Editing a minibinder against a DUF6484 domain-containing protein

The starting design was a 63-residue minibinder that the model could not place with confidence on its target, a DUF6484 domain-containing protein from Burkholderiales. Nothing here was measured in an experiment; structures and binding outcomes alike were computed.

Target sequence: MSGRDLIDAQLEAAAAIAAWNPVVTGELIAITDEGQTPLVVFTGQVGTAAVRARSVVDLHGAHIGRHVVLMFEDADPSRPIVMGVLRGAQGWPLPEMPAQVDVEADGERMLVSATSELVLRCGKASITLTREGKVLIHGTYISSRSTGVNRLKGGSVQLN

Starting binder sequence: DERVPIYFYPDEDPEKFLERAKRVFEFLIEENKDDPEVVEEIREKFRKILKKFFEKKGIKFEN

Computed backbone of the complex, before any changes:
């Protein structure tokens, strides 16, 4: 075996590592299986069909149409992993108003907690819970109705 | 179709929608190629999805 053969093998290994190492950007074009399977496309993929990907980040419908950063398991172009979603036209810093948030629970219990303050806000209306134990309800119109007891009890109750 | 959640690109470009839909369709056909009945069901559902999108945009779509 010649020294040229060893050098050639080392060059081929280095080229394979370099080819595996580039950042690949693709596009998230769909999410199937009730949100469990992202489908991506990217330059250099085999064929024109969308490719099933795994993801290290949460993906939502709002991410569809955005570019994503891909890496590949075992350098296999049929096994992409989404490493992240590139920021869109919104840029940095992000707007303070979030996109729509949907919350589902398993029907037994939903617990939402914070160490200092929890706020539910929609325009002029809000419900705020504070660490000190305050429950503040603000709005231009407040309606409280029950088919059973509607109890208001405190050390004092002030009306008008 | 609930099994093919296709969301519009933000600018609702019909050409981009069609290209993306074709690529998702190809994926679904390949995944189900061993079941011709499912393949036909996917084809029909996809035709309906495309028809609704182009009718909403006022663009005539071939069945």
């Amino acid at each position: 075996m010649s020294g040229r053969d060893l050098i050639d093998a080392q060059l081929e290994a280095a080229a394979a590592i370099a080819a595996w190492n580039p950042v690949v950007t693709g596009e998230l074009i769909a999410i199937t299986d009730e949100g469990q399977t992202p489908l991506v496309v990217f330059t250099g993929q085999v064929g024109t069909a969308a490719v099933r990907a795994r993801s290290v980040v949460d993906l939502h419908g709002a991410h569809i149409g955005r570019h994503v950063v891909l890496m590949f398991e075992d350098a296999d172009p049929s096994r992409p992993i989404v490493m992240g979603v590139l920021r869109g036209a919104q840029g940095w810093p992000l707007p303070e108003m979030p996109a729509q948030v949907d919350v589902e629970a398993d029907g037994e219990r939903m617990l939402v907690s914070a160490t200092s303050e929890l706020v539910l806000r929609c325009g002029k209306a809000s419900i705020t819970l504070t660490r000190e134990g305050k429950v503040l309800i603000h709005g231009t119109y407040i309606s409280s109705r029950s088919t059973g007891v509607n109890r208001l009890k405190g050390g004092s109750v002030q009306l008008n | 179709d609930e099994r093919v959640p296709i969301y519009f690109y933000p600018d609702e470009d019909p050409e981009k929608f069609l290209e993306r839909a074709k690529r998702v369709f190809e994926f679904l056909i390949e995944e189900n190629k061993d079941d011709p009945e499912v393949v036909e069901e996917i084809r029909e559902k996809f035709r309906k999805i495309l028809k609704k999108f182009f009718e909403k945009k006022g663009i005539k779509f071939e069945n």

Each step edited the binder and was compared with the parent sequence, meaning the best design up to that point.

Arg23His + Glu26Leu + Phe27Ile was predicted to weaken binding. These edits removed two charges and a phenyl ring from the binder's first helix. Neither version had a reliable placement, so contacts could not explain the result, and the parent sequence stayed.

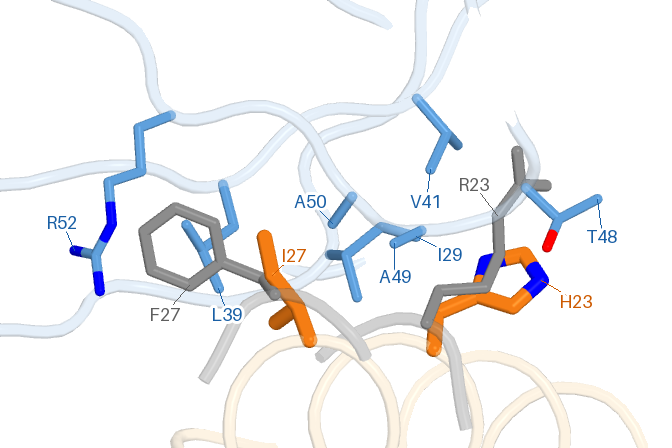
Arg23His and Phe27Ile near target Leu39, Val41, Ala50 and Arg52, with old side chains gray, new ones orange and target residues blue. The close-ups each come from a single predicted structure, whose polar contacts are dashed; the text goes by what most predictions agree on, which may be fewer bonds.

Computed for Arg20Asn + Glu26Arg + Glu31Asp: essentially unaltered binding to the target. The first helix did find a position, with Asn20 against target Ile29, Arg26 against target Thr48 and Ala49, and Asp31 in a salt bridge with target Arg52. Those contacts brought no clear advantage, and the edits were dropped.

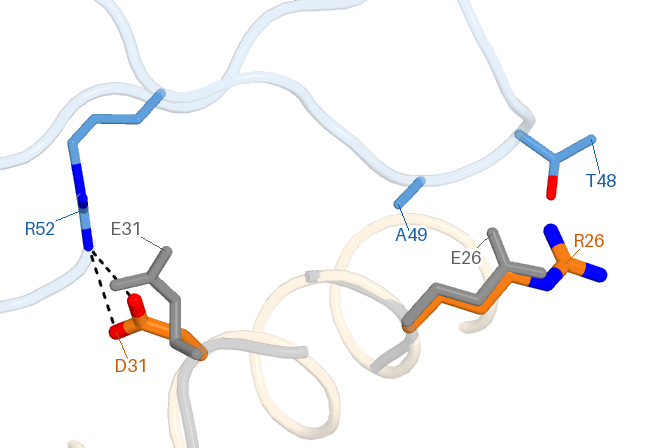
Glu26Arg and Glu31Asp with target Thr48, Ala49 and Arg52.

Our model suggested that Val24Phe + Glu31Trp hindered recognition of the target. Both edits put large aromatic groups on the first helix. Their bulk may have been hard to accommodate, but no dependable complex was available to check that. Neither was kept.

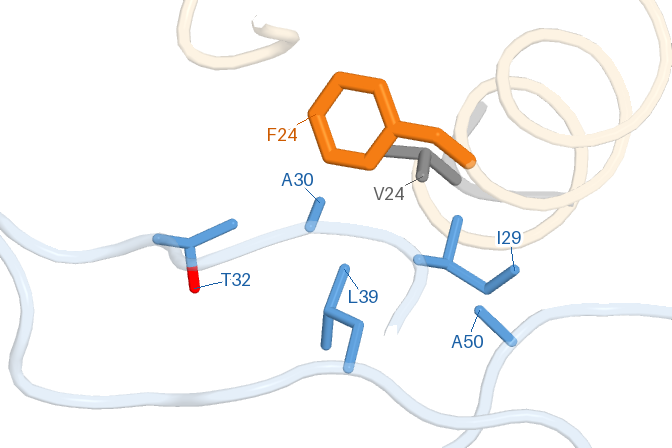
Val24Phe with target Ile29, Ala30 and Leu39.

I'd call Arg23Val + Glu26Arg + Phe27Met a predicted loser for binding the target. The binder's position remained uncertain, leaving no contacts to interpret. Valine is a poorer helix former than arginine, which may have contributed. The starting design remained the parent sequence.

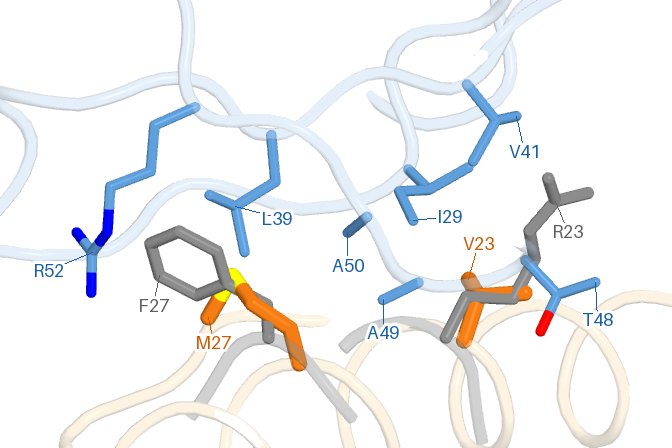
Arg23Val and Phe27Met with target Leu39, Val41, Ala50 and Arg52.

Tried Pro5Thr + Tyr9Arg + Phe27Tyr; binding to the target rose, per model, and the binder took up a defined position. In its N-terminal loop, Thr5 made a backbone-to-backbone hydrogen bond with target Asp33 and also bonded to the main chain of target Asp33 and Glu34, while Arg9 lay against target Ile64. On the first helix, Tyr27 rested on target Leu39, Ala50 and Arg52 and hydrogen-bonded to that arginine.

Proline lacks a backbone NH, whereas threonine offers both an NH and a hydroxyl, which plausibly suited this exposed stretch of target backbone. No single edit could be credited, though, and all three entered the parent sequence.

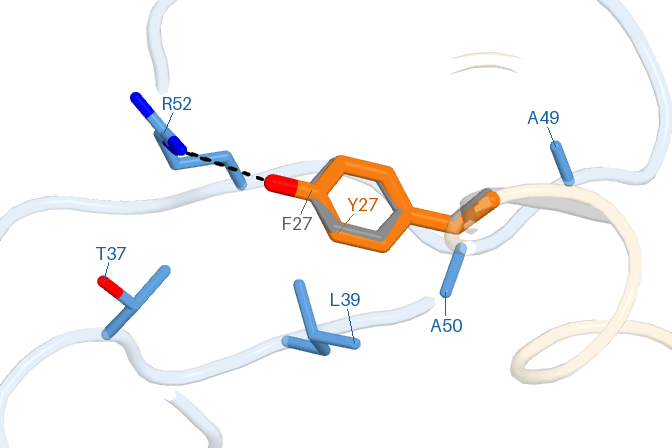
Phe27Tyr with target Leu39, Ala50 and Arg52.

Glu26His + Tyr27Phe + Glu31Tyr was predicted to weaken binding greatly. In the parent sequence, Glu26 hydrogen-bonded to target Thr48 and the backbone of target Ala49, while Tyr27 and Glu31 held target Arg52 through a hydrogen bond and a salt bridge. The variant lost its defined position, probably because so many polar partners went at once, and it was discarded.

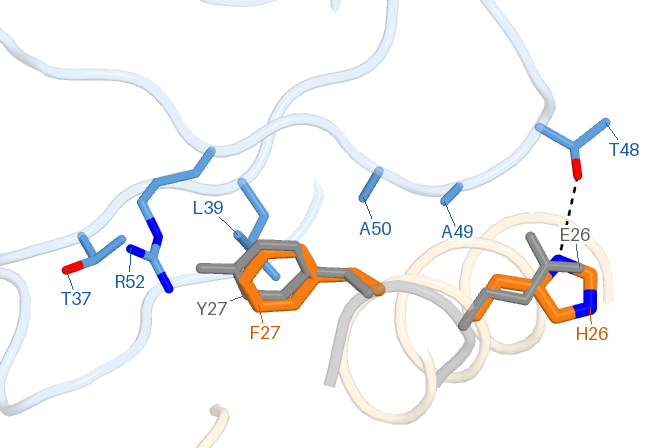
Tyr27Phe and Glu26His with target Leu39, Thr48, Ala49 and Arg52.

Computed for Tyr7Ile + Arg9Leu + Tyr27Val: weaker binding to the target. Binder Tyr7 had paired its backbone with target Ile31 and leaned on target Ile31 and Glu34, and binder Arg9 had met target Ile64. The variant could not be placed reliably and was dropped. Valine was probably too short to cover the patch under binder Tyr27, although the loop edits could also have mattered.

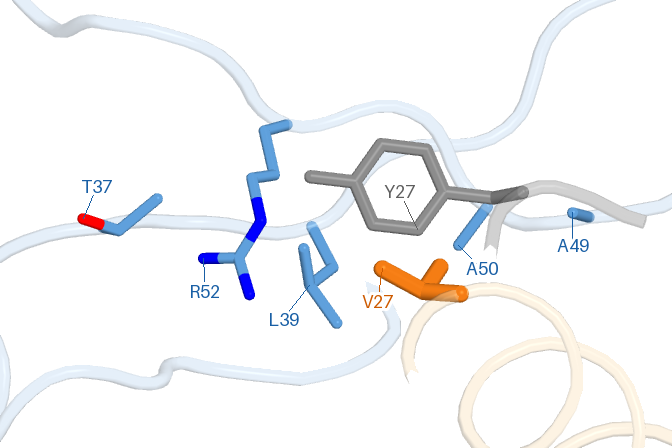
Tyr27Val with target Leu39, Ala50 and Arg52.

Our model suggested that Leu28Arg + Glu31Asp hindered recognition of the target. Binder Leu28 had only grazed target Thr32, and binder Glu31 had paired with target Arg52; afterward no convincing complex remained. Aspartate had reached that arginine in an earlier background, so its shorter length was not an obvious explanation, and the new charge at position 28 may have contributed. The parent sequence stayed.

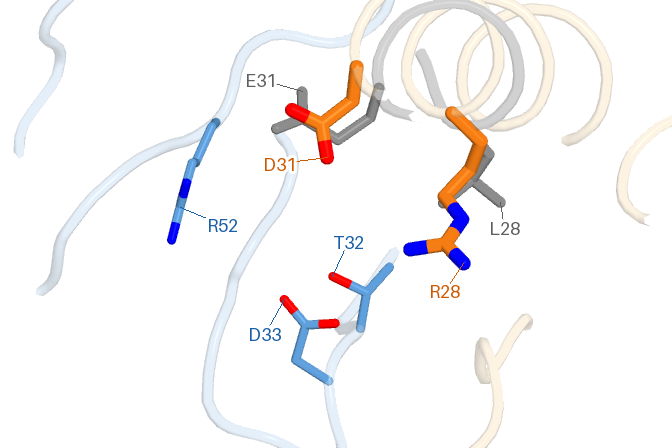
Glu31Asp and Leu28Arg with target Thr32, Asp33 and Arg52.

I'd call Ile6Val + Tyr7Gln + Arg20Lys a predicted winner for binding the target. In the binder's loop, Val6 still sat against target Thr32, and Gln7 kept the backbone bond to target Ile31 while giving up the ring's packing. On the helix, Lys20 preserved both the salt bridge to target Glu27 and the contact with target Ile29. The contacts did not explain the gain, but they suggested that smaller side chains sufficed here. All three edits were carried forward.

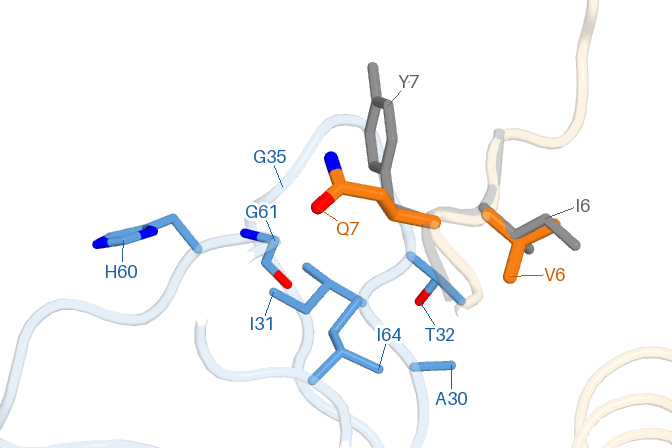
Tyr7Gln and Ile6Val with target Ile31, Thr32 and Ile64.

Tried Lys20Glu + Arg23Tyr + Glu26Phe; binding to the target dropped sharply, per model, and the binder no longer settled into place. Binder Glu20 would have faced a like charge at target Glu27. Binder Arg23 had lain against target Val41 and Thr48, with hydrogen bonds to target Gln45 and the backbones of target Thr48 and Ala50. Phenylalanine could not replace the side-chain hydrogen bonds of binder Glu26 either. Any of these changes could have hurt, and none was kept.

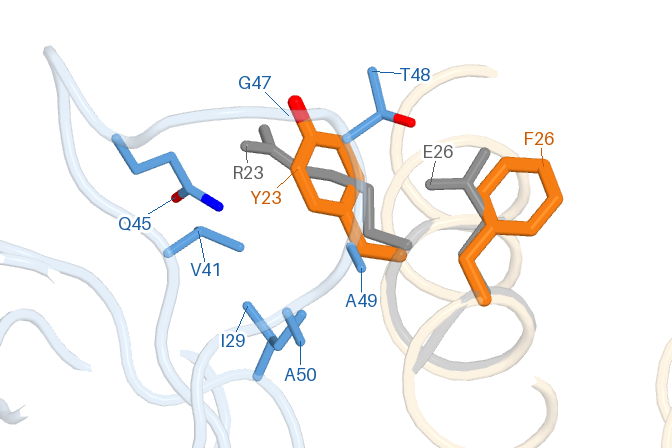
Arg23Tyr and Glu26Phe with target Val41, Gln45, Thr48 and Ala49.

Arg9Ile + Tyr27Glu was predicted to weaken binding. Binder Ile9 still touched target Ile64, and binder Glu27 kept the tyrosine's neighbors while adding a salt bridge to target Arg52. Elsewhere, binder Thr5 gained a hydrogen bond to target Thr32 and binder Glu31 settled against target Arg52, but binder Val6 and Arg23 lost their packing with target Thr32 and Thr48, respectively. One reading is that an extra salt bridge could not repay putting a carboxylate over a partly hydrophobic patch. The pair was dropped.

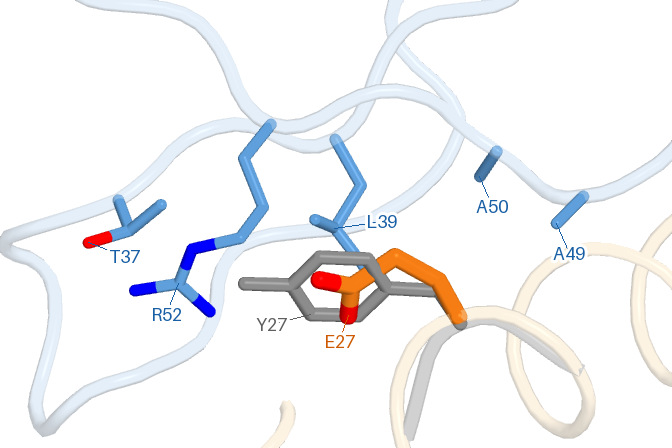
Tyr27Glu with target Leu39, Ala50 and Arg52.

Computed for Phe8Trp + Arg9Tyr + Leu28Gln: much weaker binding to the target. Binder Phe8 had only brushed target Ile29, Ala30 and Ile64, beside the contact made by binder Arg9, and binder Leu28 had lightly met target Thr32. The variant had no trustworthy placement and was discarded. Adjacent bulky rings may have crowded the loop, or the helix may have missed its leucine.

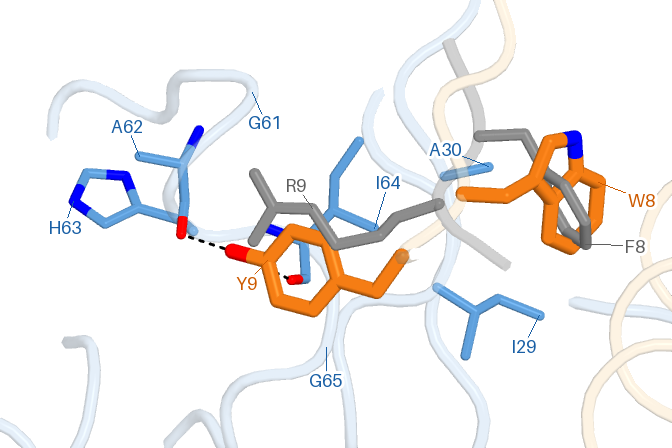
Arg9Tyr and Phe8Trp with target Ile29, Ala30, Ala62 and Ile64.

Our model suggested that Phe8Met + Glu12Asp enhanced recognition of the target. Binder Met8 skimmed the same target residues as the phenylalanine, and loop position 12 had no lasting contact before or after. Binder Arg23 even lost its packing against target Thr48. A flexible methionine may have eased the loop's fit, but the contacts showed no clear cause. Both edits joined the parent sequence.

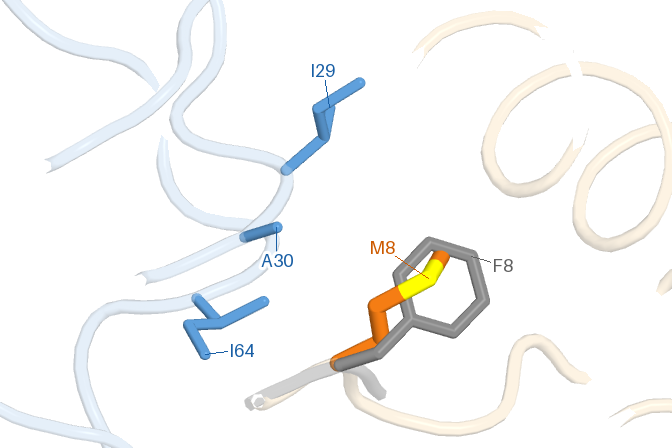
Phe8Met with target Ile29, Ala30 and Ile64.

I'd call Arg9Tyr + Glu26Ala + Val38Lys a heavy loser for predicted binding. Binder Tyr9 stayed against target Ile64 but lacked the hydrogen bond that arginine by then made to its backbone. Binder Ala26 likewise stayed against target Ala49 but lost the bonds to target Thr48 and Ala49. Position 38, on the binder's second helix, had no steady contact either way. Packing survived while hydrogen bonds vanished, which pointed to those bonds as the likely cost. The edits were dropped.

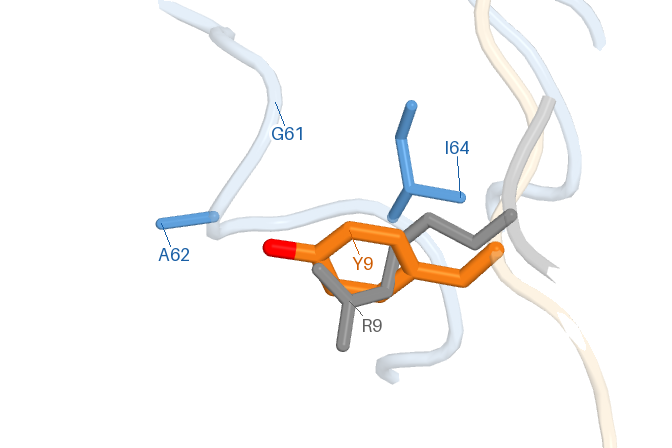
Arg9Tyr with target Gly61, Ala62 and Ile64.

Tried Glu19Asp + Phe25Lys + Phe46Ile; binding to the target rose, per model. Binder positions 19 and 25 on the first helix and 46 on the second made no persistent target contact in either version. Elsewhere, binder Leu28 came to rest on target Thr32, while binder Asp11 approached target Glu27, normally an unfavorable pairing. The benefit may have been indirect, through how the helices sat together. All three edits were carried forward.

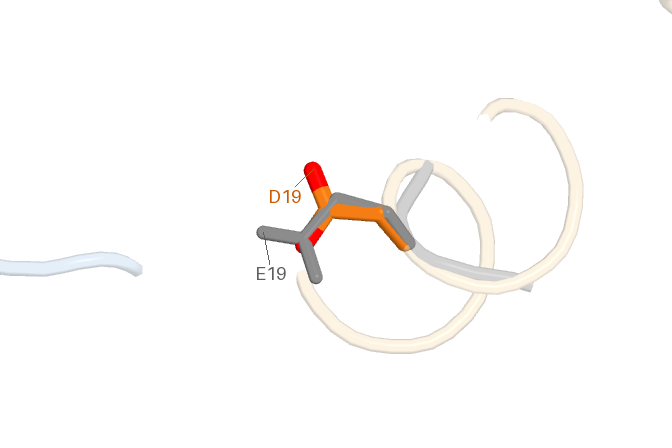
Glu19Asp, with no target residue near enough to be drawn.

Val6Leu + Lys20Phe + Glu26Tyr was predicted to weaken binding. Binder Leu6 only skimmed target Ala30, Ile31 and Thr32, and binder Gln7 lost a contact it had acquired with target Ile64. Binder Phe20 covered target Glu27, Ile29 and Val41 but gave up the salt bridge, which binder Lys16 took over. Binder Tyr26 touched target Ala49 without the glutamate's hydrogen bonds. Larger side chains apparently did not compensate for the lost interactions, and the parent sequence stayed.

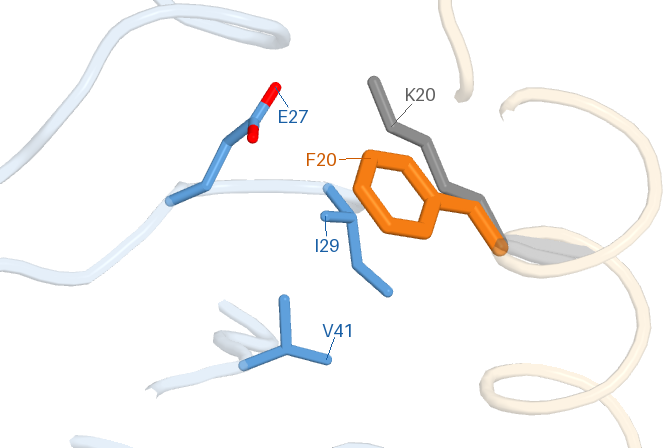
Lys20Phe with target Glu27, Ile29 and Val41.

Computed for Gln7Tyr + Arg23Glu: weaker binding to the target. Binder Tyr7 kept its backbone pairing but traded contact with target Ile64 for target Ile31 and Glu34. Binder Glu23 held on to target Ala50, yet lost the packing against target Val41 and the bond to the backbone of target Thr48. Glutamate is shorter than arginine and its charged side chain cannot donate hydrogen bonds, which probably explained those losses. Neither edit was kept.

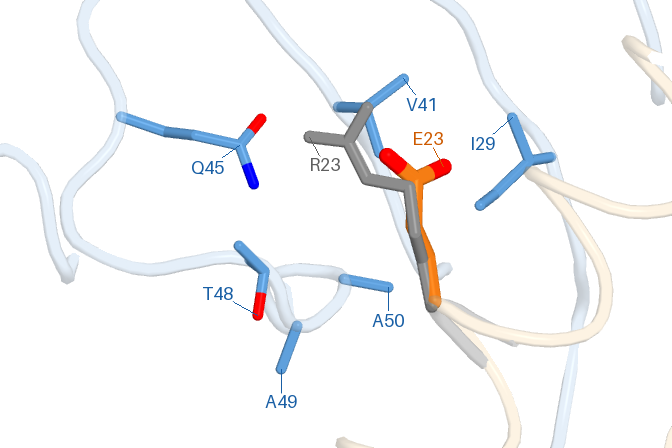
Arg23Glu with target Val41, Thr48 and Ala50.

The best design overall came from the Glu19Asp + Phe25Lys + Phe46Ile step and also carried Pro5Thr + Tyr9Arg + Phe27Tyr, Ile6Val + Tyr7Gln + Arg20Lys, and Phe8Met + Glu12Asp. It was predicted to bind far better than the starting design, with a confidently modelled interface.

Final binder sequence: DERVTVQMRPDDDPEKFLDKAKRVKEYLIEENKDDPEVVEEIREKIRKILKKFFEKKGIKFEN

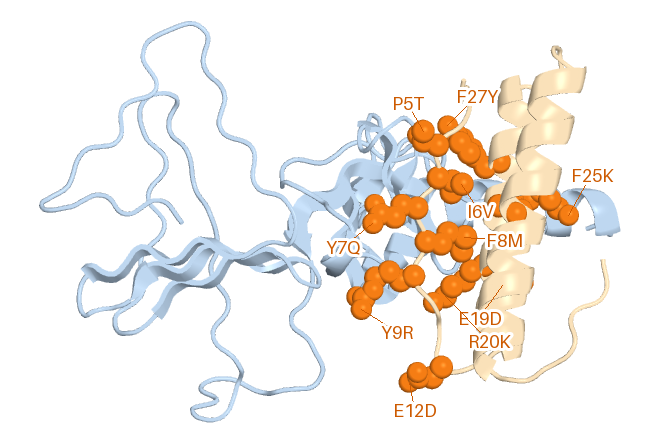
The whole final complex, with the target pale blue, the binder pale orange and side chains that differ from the start as orange spheres.

The predictions favored a binder that held this target with both a loop and a helix. In the loop, that meant a small hydrogen-bonding Thr5 at target Asp33 and Glu34, a compact Val6 on target Thr32, Gln7 pairing its backbone with target Ile31, and a long Arg9 against target Ala62 and Ile64.

On the helix, they favored a positive Lys20 beside target Glu27, Arg23 reaching target Val41 and the backbone of target Thr48, and Glu26 hydrogen-bonding to target Thr48 and Ala49. Binder Tyr27 covered target Leu39, Ala50 and Arg52, flanked by hydrophobic Val24 on target Ile29, Ala30 and Leu39 and by binder Leu28 on target Thr32.

Because edits always came in groups, each preference was an inference. With that caution, the predictions argued against acids at binder positions 20, 23 and 27, aromatic rings at 9 and 26, polar replacements for Leu28, and giving up the hydrogen bonds of Glu26 for packing alone.